An aspartate sat in a loop among the leucines and aromatic side chains of this site, offering a negative charge on a largely hydrophobic surface next to a β-strand. The target was a UPF0336 protein from Actinocatenispora, possibly a single domain of it, and the binder was a 77-residue minibinder. All structures and binding effects here were model predictions, and experiments might show otherwise.

Target sequence: MQLNVSLAGRSYPPTEPYEVSREHIRIFAESLHDTNPLYLDPAAARAAGYRDVLASPTFLTVLSERAERAQVAADTELGLDYSQTVHGFQRFVHLRPVHPGDVLNLEAHIDDVRITGGIGLVTVSCRVFRDSTEHVATMYCTMVERPVGVPLS

Starting binder: GKLVIERLPPSFADDDDDDDLDDLPLYARVSVDDPDDEESQEALEIAAAHVAKLLKAMYGRPPKLDVDGVSDGDEWR

Backbone model:
Amino acid sequence: MQLNVSLAGRSYPPTEPYEVSREHIRIFAESLHDTNPLYLDPAAARAAGYRDVLASPTFLTVLSERAERAQVAADTELGLDYSQTVHGFQRFVHLRPVHPGDVLNLEAHIDDVRITGGIGLVTVSCRVFRDSTEHVATMYCTMVERPVGVPLS
Amino acid sequence: GKLVIERLPPSFADDDDDDDLDDLPLYARVSVDDPDDEESQEALEIAAAHVAKLLKAMYGRPPKLDVDGVSDGDEWR
Repeated sequence: MQLNVSLAGRSYPPTEPYEVSREHIRIFAESLHDTNPLYLDPAAARAAGYRDVLASPTFLTVLSERAERAQVAADTELGLDYSQTVHGFQRFVHLRPVHPGDVLNLEAHIDDVRITGGIGLVTVSCRVFRDSTEHVATMYCTMVERPVGVPLS
Repeated sequence: GKLVIERLPPSFADDDDDDDLDDLPLYARVSVDDPDDEESQEALEIAAAHVAKLLKAMYGRPPKLDVDGVSDGDEWR
């Protein structure tokens, strides 16, 4: 299926709410061998002035990748073959810290769709909201679809 | 303040070179919009350390990480 470049500008419904857990924050940090106590120990986080442990700065990518699969890749009008897709440029913009107990949802938006040299490029932004209204972060990703059966000429 | 993390995976560092993956740079940048703010500087340091660990875990080698872009260190000496 070939990418539909006219879908630039499409927005998707808010995702189902996700409650951030202390355990998920810890597991994500430990998987990266990041032992910063701000992710692991509430007492250390409070001593540093935070109300609880922090979600690490890239933790929210777990949510954005779920939204990308469930909404963008699942959109048959877009024509993206997710199995042939890698992530390119990524950008995280954080406005507020995220902590256990925060209830988050994402709103995905297709910022751009183009085909260049047989390579598909889809730029997606995901705005992250706490309690449905507070914008705490925006995550951007360019998804790159490798050509399938593209002629060598 | 605002904390920004940007990264480019190694597959986009070059179009036609056949260098080994171990030779490709891992580019990342972390920055804040208010360098005079102590909390923003702390967030920058936390993010830089985390991103370095993430990229090392993903690719098995340290990244080329650009920390800052904006800081109190703009004072010239």

The binder's first strand paired with the target strand running through Gln90, Phe92 and His94. Its first helix lay across the target's Leu32, Leu38, Tyr39, Pro57, Thr58 and that aspartate, Asp34. Each trial was compared with the reference, the best design up to that point, beginning with the starting binder. Below, substituted residues belong to the binder and their contact partners to the target.

## Trial 1: I46L and K53S

In the helix, Ile46 rested against Leu38 and Tyr39, while Lys53 formed a salt bridge with Asp34. The variant came out behind in the prediction. Leu46 kept only Leu38, Ser53 merely grazed the target, and the binder's His50 lost its hydrogen bond to the Thr58 backbone. Weaker polar anchoring may have been the cost.

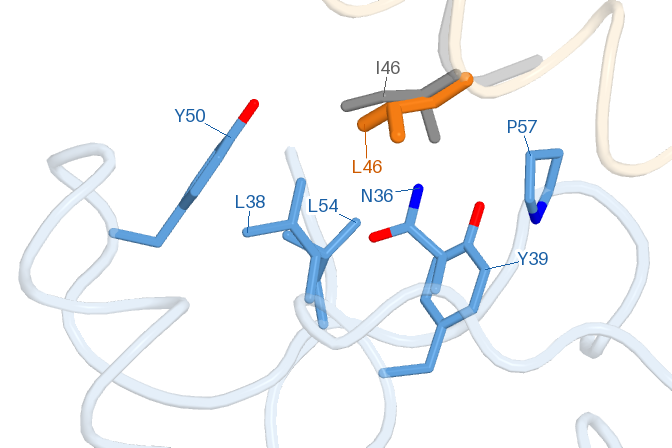
I46L near the target's Leu38 and Tyr39, with the old side chain gray, the new one orange and target residues blue. Throughout, dashed lines are the polar contacts of just the one model drawn; only those that persist from model to model count as bonds in the text.

## Trial 2: G1A and L54F

Gly1 brushed His94 and Leu95, and the helix residue Leu54 contacted Leu32 and Thr58. The ranking was essentially unchanged. Ala1 stayed peripheral, while Phe54 also reached Phe28, suggesting room for a ring but little reward for it.

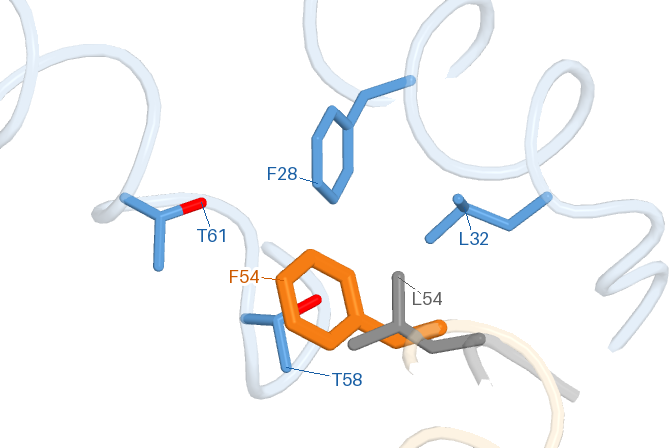
L54F beside the target's Phe28, Leu32 and Thr58.

## Trial 3: P9N and H50L

Pro9, just past the strand, lay against Gly88. His50 hydrogen-bonded to Asp34 and Thr58 and touched Ser56 and Pro57. This pair ranked far lower, with no reliable binding arrangement. Leucine cannot make side-chain hydrogen bonds, a plausible cause, although losing the rigid proline may also have mattered.

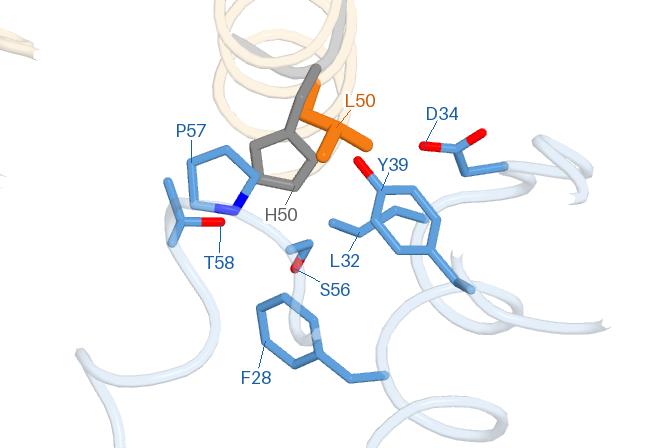
H50L among the target's Asp34, Ser56, Pro57 and Thr58.

## Trial 4: V4A and R7H

On the strand, Val4 touched Arg91, and Arg7 held Gln90 through backbone and side-chain hydrogen bonds. The variant came out about level. His7 preserved those bonds and Ala4 only skimmed Phe92 and Val93, so neither original side chain appeared essential.

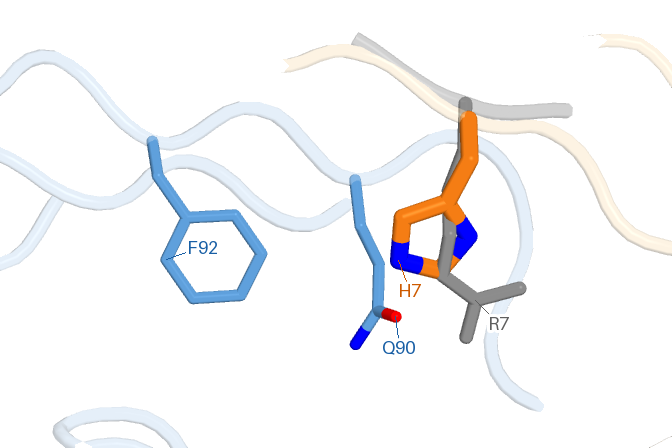
R7H next to the target's Gln90 and Phe92.

## Trial 5: K2L and E6W

Lys2 lay against Val93 and Leu95, while Glu6 touched Phe89 and formed a salt bridge with Arg91. Together the substitutions were expected to hurt. The strand slipped by one residue, so binder positions 2, 4 and 6 took over the backbone bonds to His94, Phe92 and Gln90. Trp6 now met Thr58 and Phe92, hinting that the lost charge pair had helped set the register.

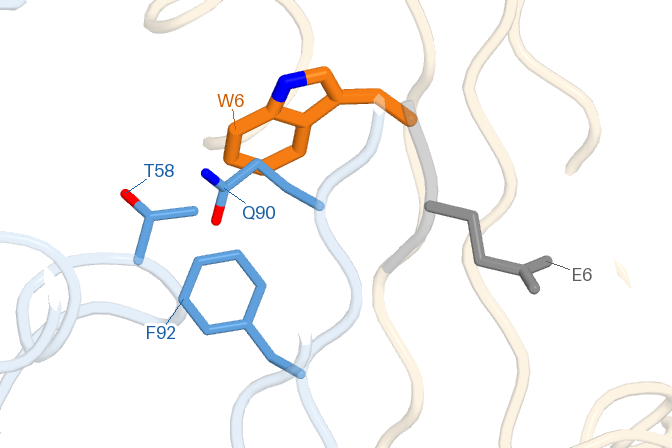
E6W with the target's Thr58, Gln90 and Phe92, the old binder overlaid on the new pose.

## Trial 6: I5L and V51T

Ile5 contacted Pro57 and Phe92, pairing with the latter's backbone, whereas Val51 in the helix had no lasting partner. The design ranked lower. Leu5 retained Phe92 but traded Pro57 for Thr58, and Thr51 stayed off the target. Isoleucine's β-branched shape may suit the strand better, or threonine may have unsettled the helix.

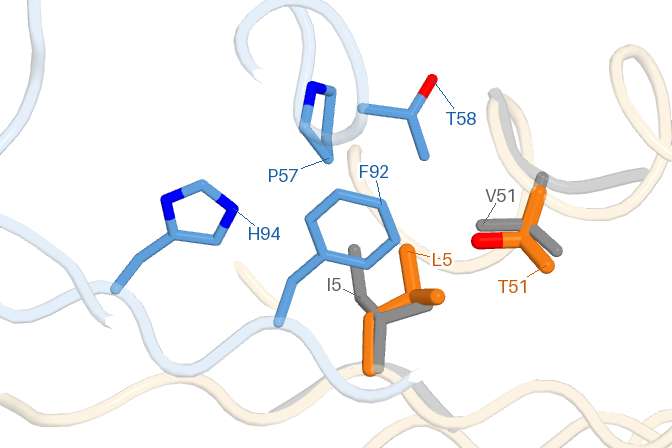
I5L and V51T, with the target's Pro57, Thr58, Phe92 and His94.

## Trial 7: I5L and A47V

Both Ile5 and the helix residue Ala47 leaned on Pro57. The prediction put this variant far behind and could not place it with confidence. Since I5L had fared less badly with a different companion, crowding of Pro57 by the bulkier valine was a likely contributor.

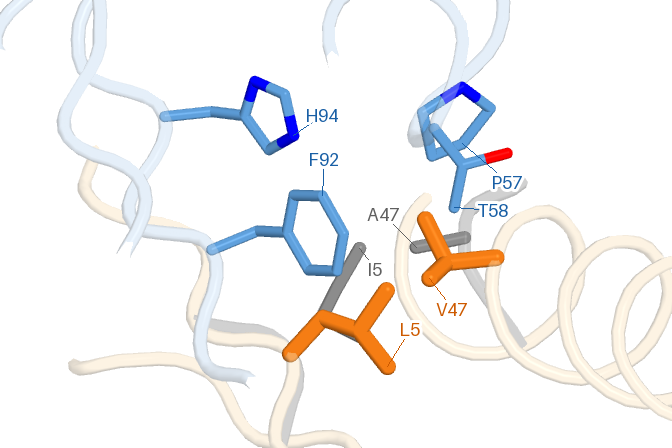
I5L and A47V around the target's Pro57 and Phe92.

## Trial 8: E6K and I46V

Glu6 paired with Arg91, and Ile46 covered Leu38 and Tyr39. These substitutions were expected to hurt badly, and no dependable complex emerged. Lysine would put a positive charge beside Arg91, probably turning attraction into repulsion.

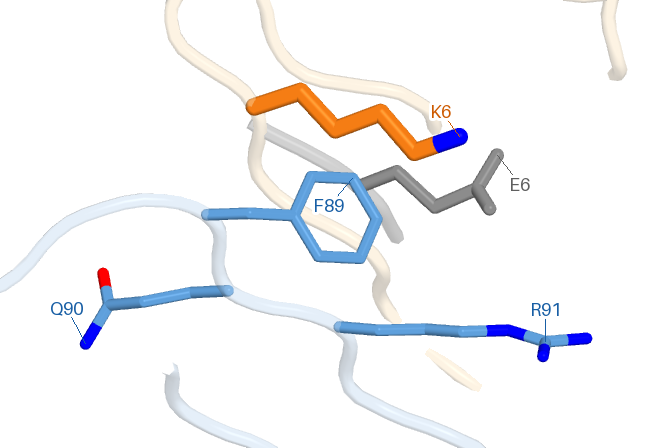
E6K, overlaid on the earlier pose, near the target's Phe89 and Arg91.

## Trial 9: L3F and L54V

Leu3 lay against His94 and bonded to its backbone, while Leu54 met Leu32 and Thr58. The result ranked far lower, its placement uncertain. Valine may have underfilled the hydrophobic patch, or phenylalanine may have crowded the start of the strand.

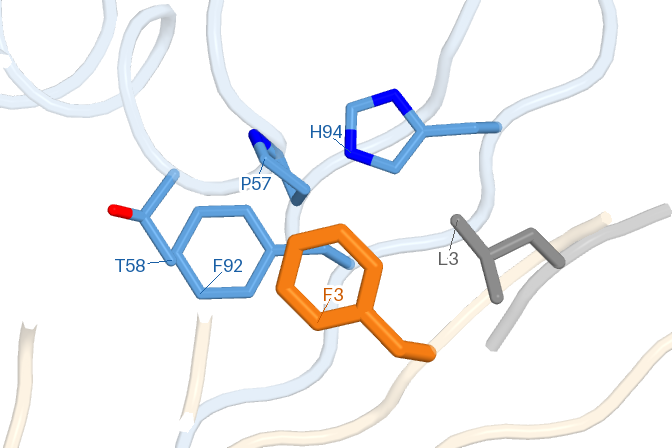
L3F, overlaid on the earlier pose, near the target's Phe92 and His94.

## Trial 10: L3V and A47E

Leu3 adjoined His94, and Ala47 sat against Pro57. This variant came out far behind in the prediction, without a settled binding mode. A larger, charged side chain would fit poorly against the proline ring, though L3V could have shared the blame.

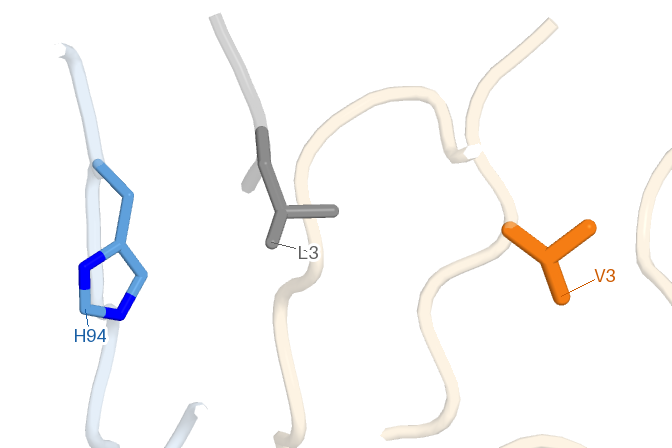
L3V, overlaid on the earlier pose, beside the target's His94.

## Trial 11: F12L and H50N

Phe12, in a loop, touched Gly88, and His50 hydrogen-bonded to Asp34 and Thr58. The pair came out ahead in the prediction and became the reference. Asn50 kept those bonds, while Leu12 had no regular partner. The binder's Ile46 also gained Pro57, and its Trp76 gained Phe89. The compact amide may have let the helix seat better, but its effect was not isolated.

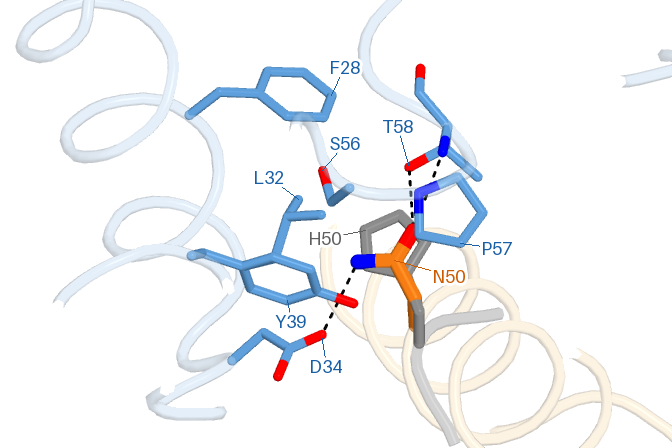
H50N among the target's Asp34, Pro57 and Thr58.

## Trial 12: L8V and I46V

Leu8, at the strand's end, touched Phe89, and Ile46 now spanned Leu38, Tyr39 and Pro57. Shortening both was expected to hurt. Val8 still reached Phe89, while Val46 lost Pro57. Less hydrophobic bulk, or valine's poor helix propensity at position 46, could have been responsible.

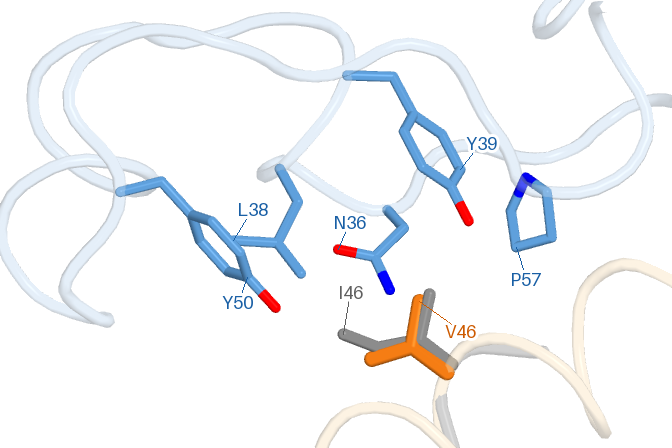
I46V near the target's Leu38, Tyr39 and Pro57.

## Trial 13: K53S and D74N

Lys53 faced Asp34, and Asp74, in the binder's tail, just grazed Arg91. The design ranked far lower and had no trustworthy docked position. Each substitution removed a charge complementary to the nearby target residue, so lost electrostatic attraction was a reasonable explanation.

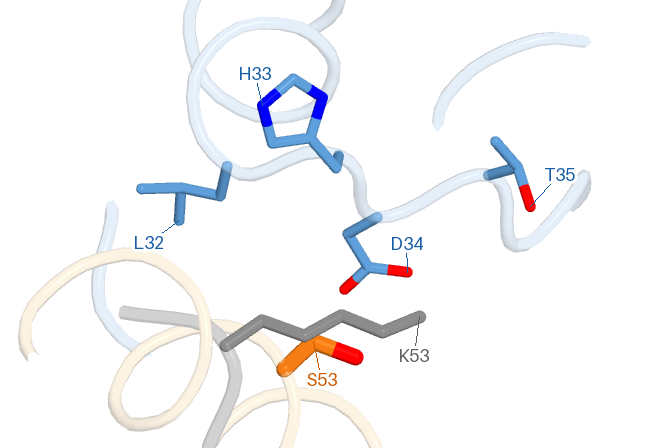
K53S near the target's Leu32, His33 and Asp34.

## Trial 14: E6K and R77Q

Glu6 formed its salt bridge with Arg91, which the terminal Arg77 only brushed. The variant fell far behind in the prediction, with its position unresolved. E6K had now fared this way with different companions, strengthening the case for repulsion from Arg91.

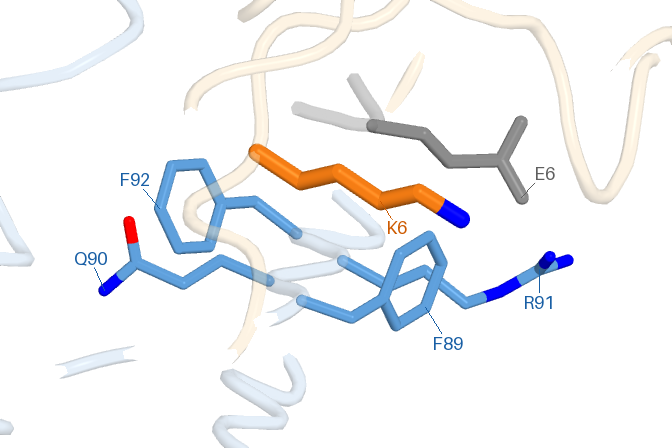
E6K, overlaid on the earlier pose, facing the target's Arg91.

## Trial 15: R7I and W76F

Arg7 hydrogen-bonded to Gln90, and Trp76 lay against Phe89. This design ranked far higher and became the reference. Ile7 kept the backbone bond to Gln90, gave up the side-chain bond and settled against Phe92. Phe76 and the binder's Leu8 no longer held Phe89. A strand-favoring hydrophobic residue beside an aromatic ring was the likeliest benefit, though W76F may have contributed.

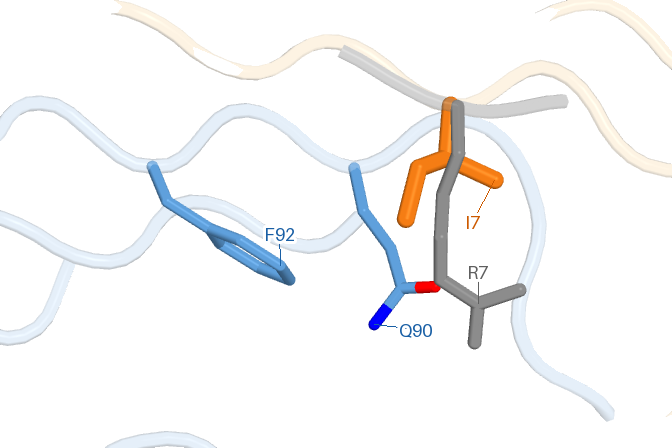
R7I beside the target's Gln90 and Phe92.

## Trial 16: D18Y and I46R

Asp18, in an acidic loop, had no persistent contact, while Ile46 touched Leu38, Tyr39 and Pro57. The prediction was about even with the reference. Tyr18 found no partner and Arg46 kept only Leu38, suggesting that the Tyr39 and Pro57 contacts were dispensable in this design.

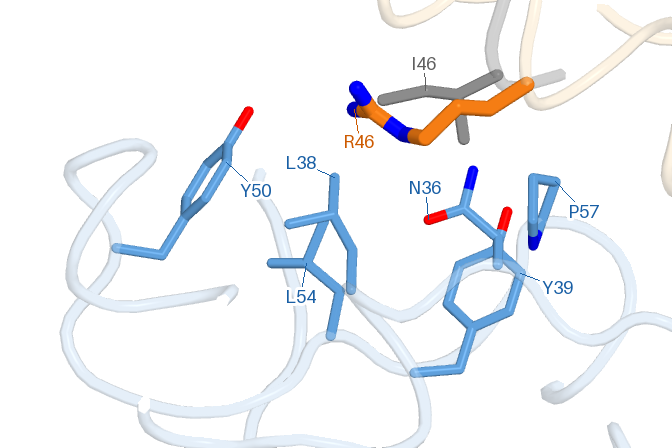
I46R near the target's Leu38, Tyr39 and Pro57.

## Trial 17: D16E and I46R

Asp16 lay clear of the target, and Ile46 covered its hydrophobic patch. Again the ranking hardly moved. Glu16 stayed free, Arg46 touched only Leu38, and the binder's Lys53 gained Leu32. Arginine's long aliphatic stem may have partly stood in for isoleucine.

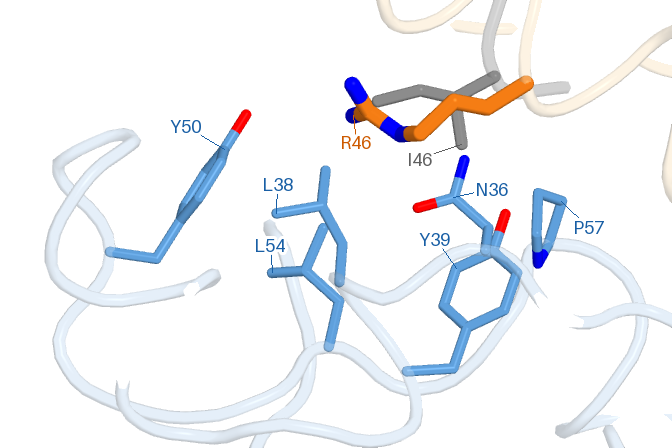
I46R with the target's Leu38 and Tyr39.

## Trial 18: D14A and D18Y

Neither loop aspartate had a regular target partner. Replacing them made no clear predicted difference. Both new residues stayed off the interface, probably explaining the tolerance, although the binder's Leu12 picked up Val86.

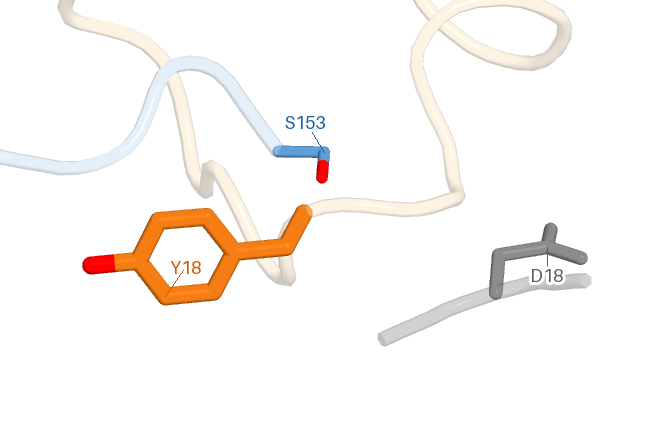
D18Y near the target's Ser153, the old binder overlaid on the new pose.

## Trial 19: D14A and D66E

Asp14 in the loop and Asp66 in the third strand both lacked stable contacts. The variant ranked alongside the reference. Ala14 just brushed Leu152 and Glu66 engaged nothing, consistent with peripheral positions.

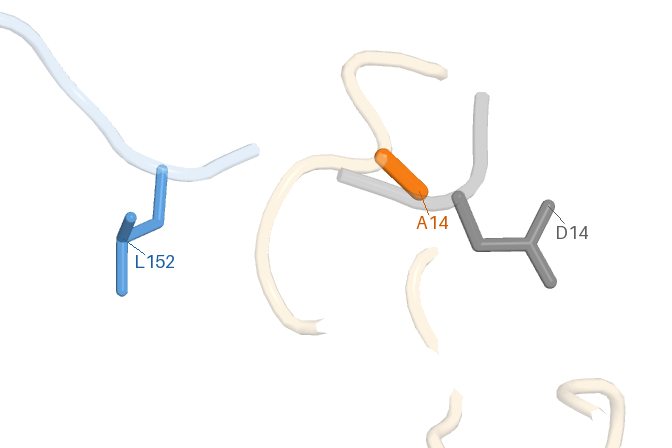
D14A near the target's Leu152, the old binder overlaid on the new pose.

## The final design

The best design came from trial 15 and carried R7I, F12L, H50N and W76F. It ranked far higher than the start, with a confidently predicted interface. In that model, the binder's Leu12 touched Arg146, and its Lys53 contacted Asp34 without a salt bridge.

Final binder: GKLVIEILPPSLADDDDDDDLDDLPLYARVSVDDPDDEESQEALEIAAANVAKLLKAMYGRPPKLDVDGVSDGDEFR

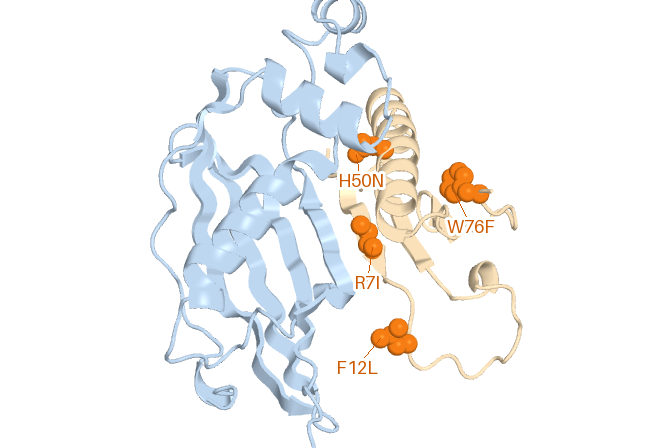
The whole final complex, with the target pale blue, the binder pale orange and side chains that differ from the start as orange spheres.

## What the target wants

The predictions favored a strand whose positions 3, 5 and 7 paired with the backbone of the target's His94, Phe92 and Gln90. The preferred side chains were leucine at 3, isoleucine at 5 and 7, and glutamate at 6 opposite Arg91.

On the binder's helix, they favored a small residue at 47 against Pro57, a compact hydrogen-bonding residue at 50 for Asp34 and Thr58, lysine at 53 near Asp34, and leucine or phenylalanine at 54 over Leu32. Position 46 accepted isoleucine or arginine, and the acidic loop tolerated change.

With the caveat that every substitution was tested in a pair, the predictions argued against lysine or tryptophan at 6, larger side chains at 47, leucine at 50, serine at 53, and valine at 46 or 54.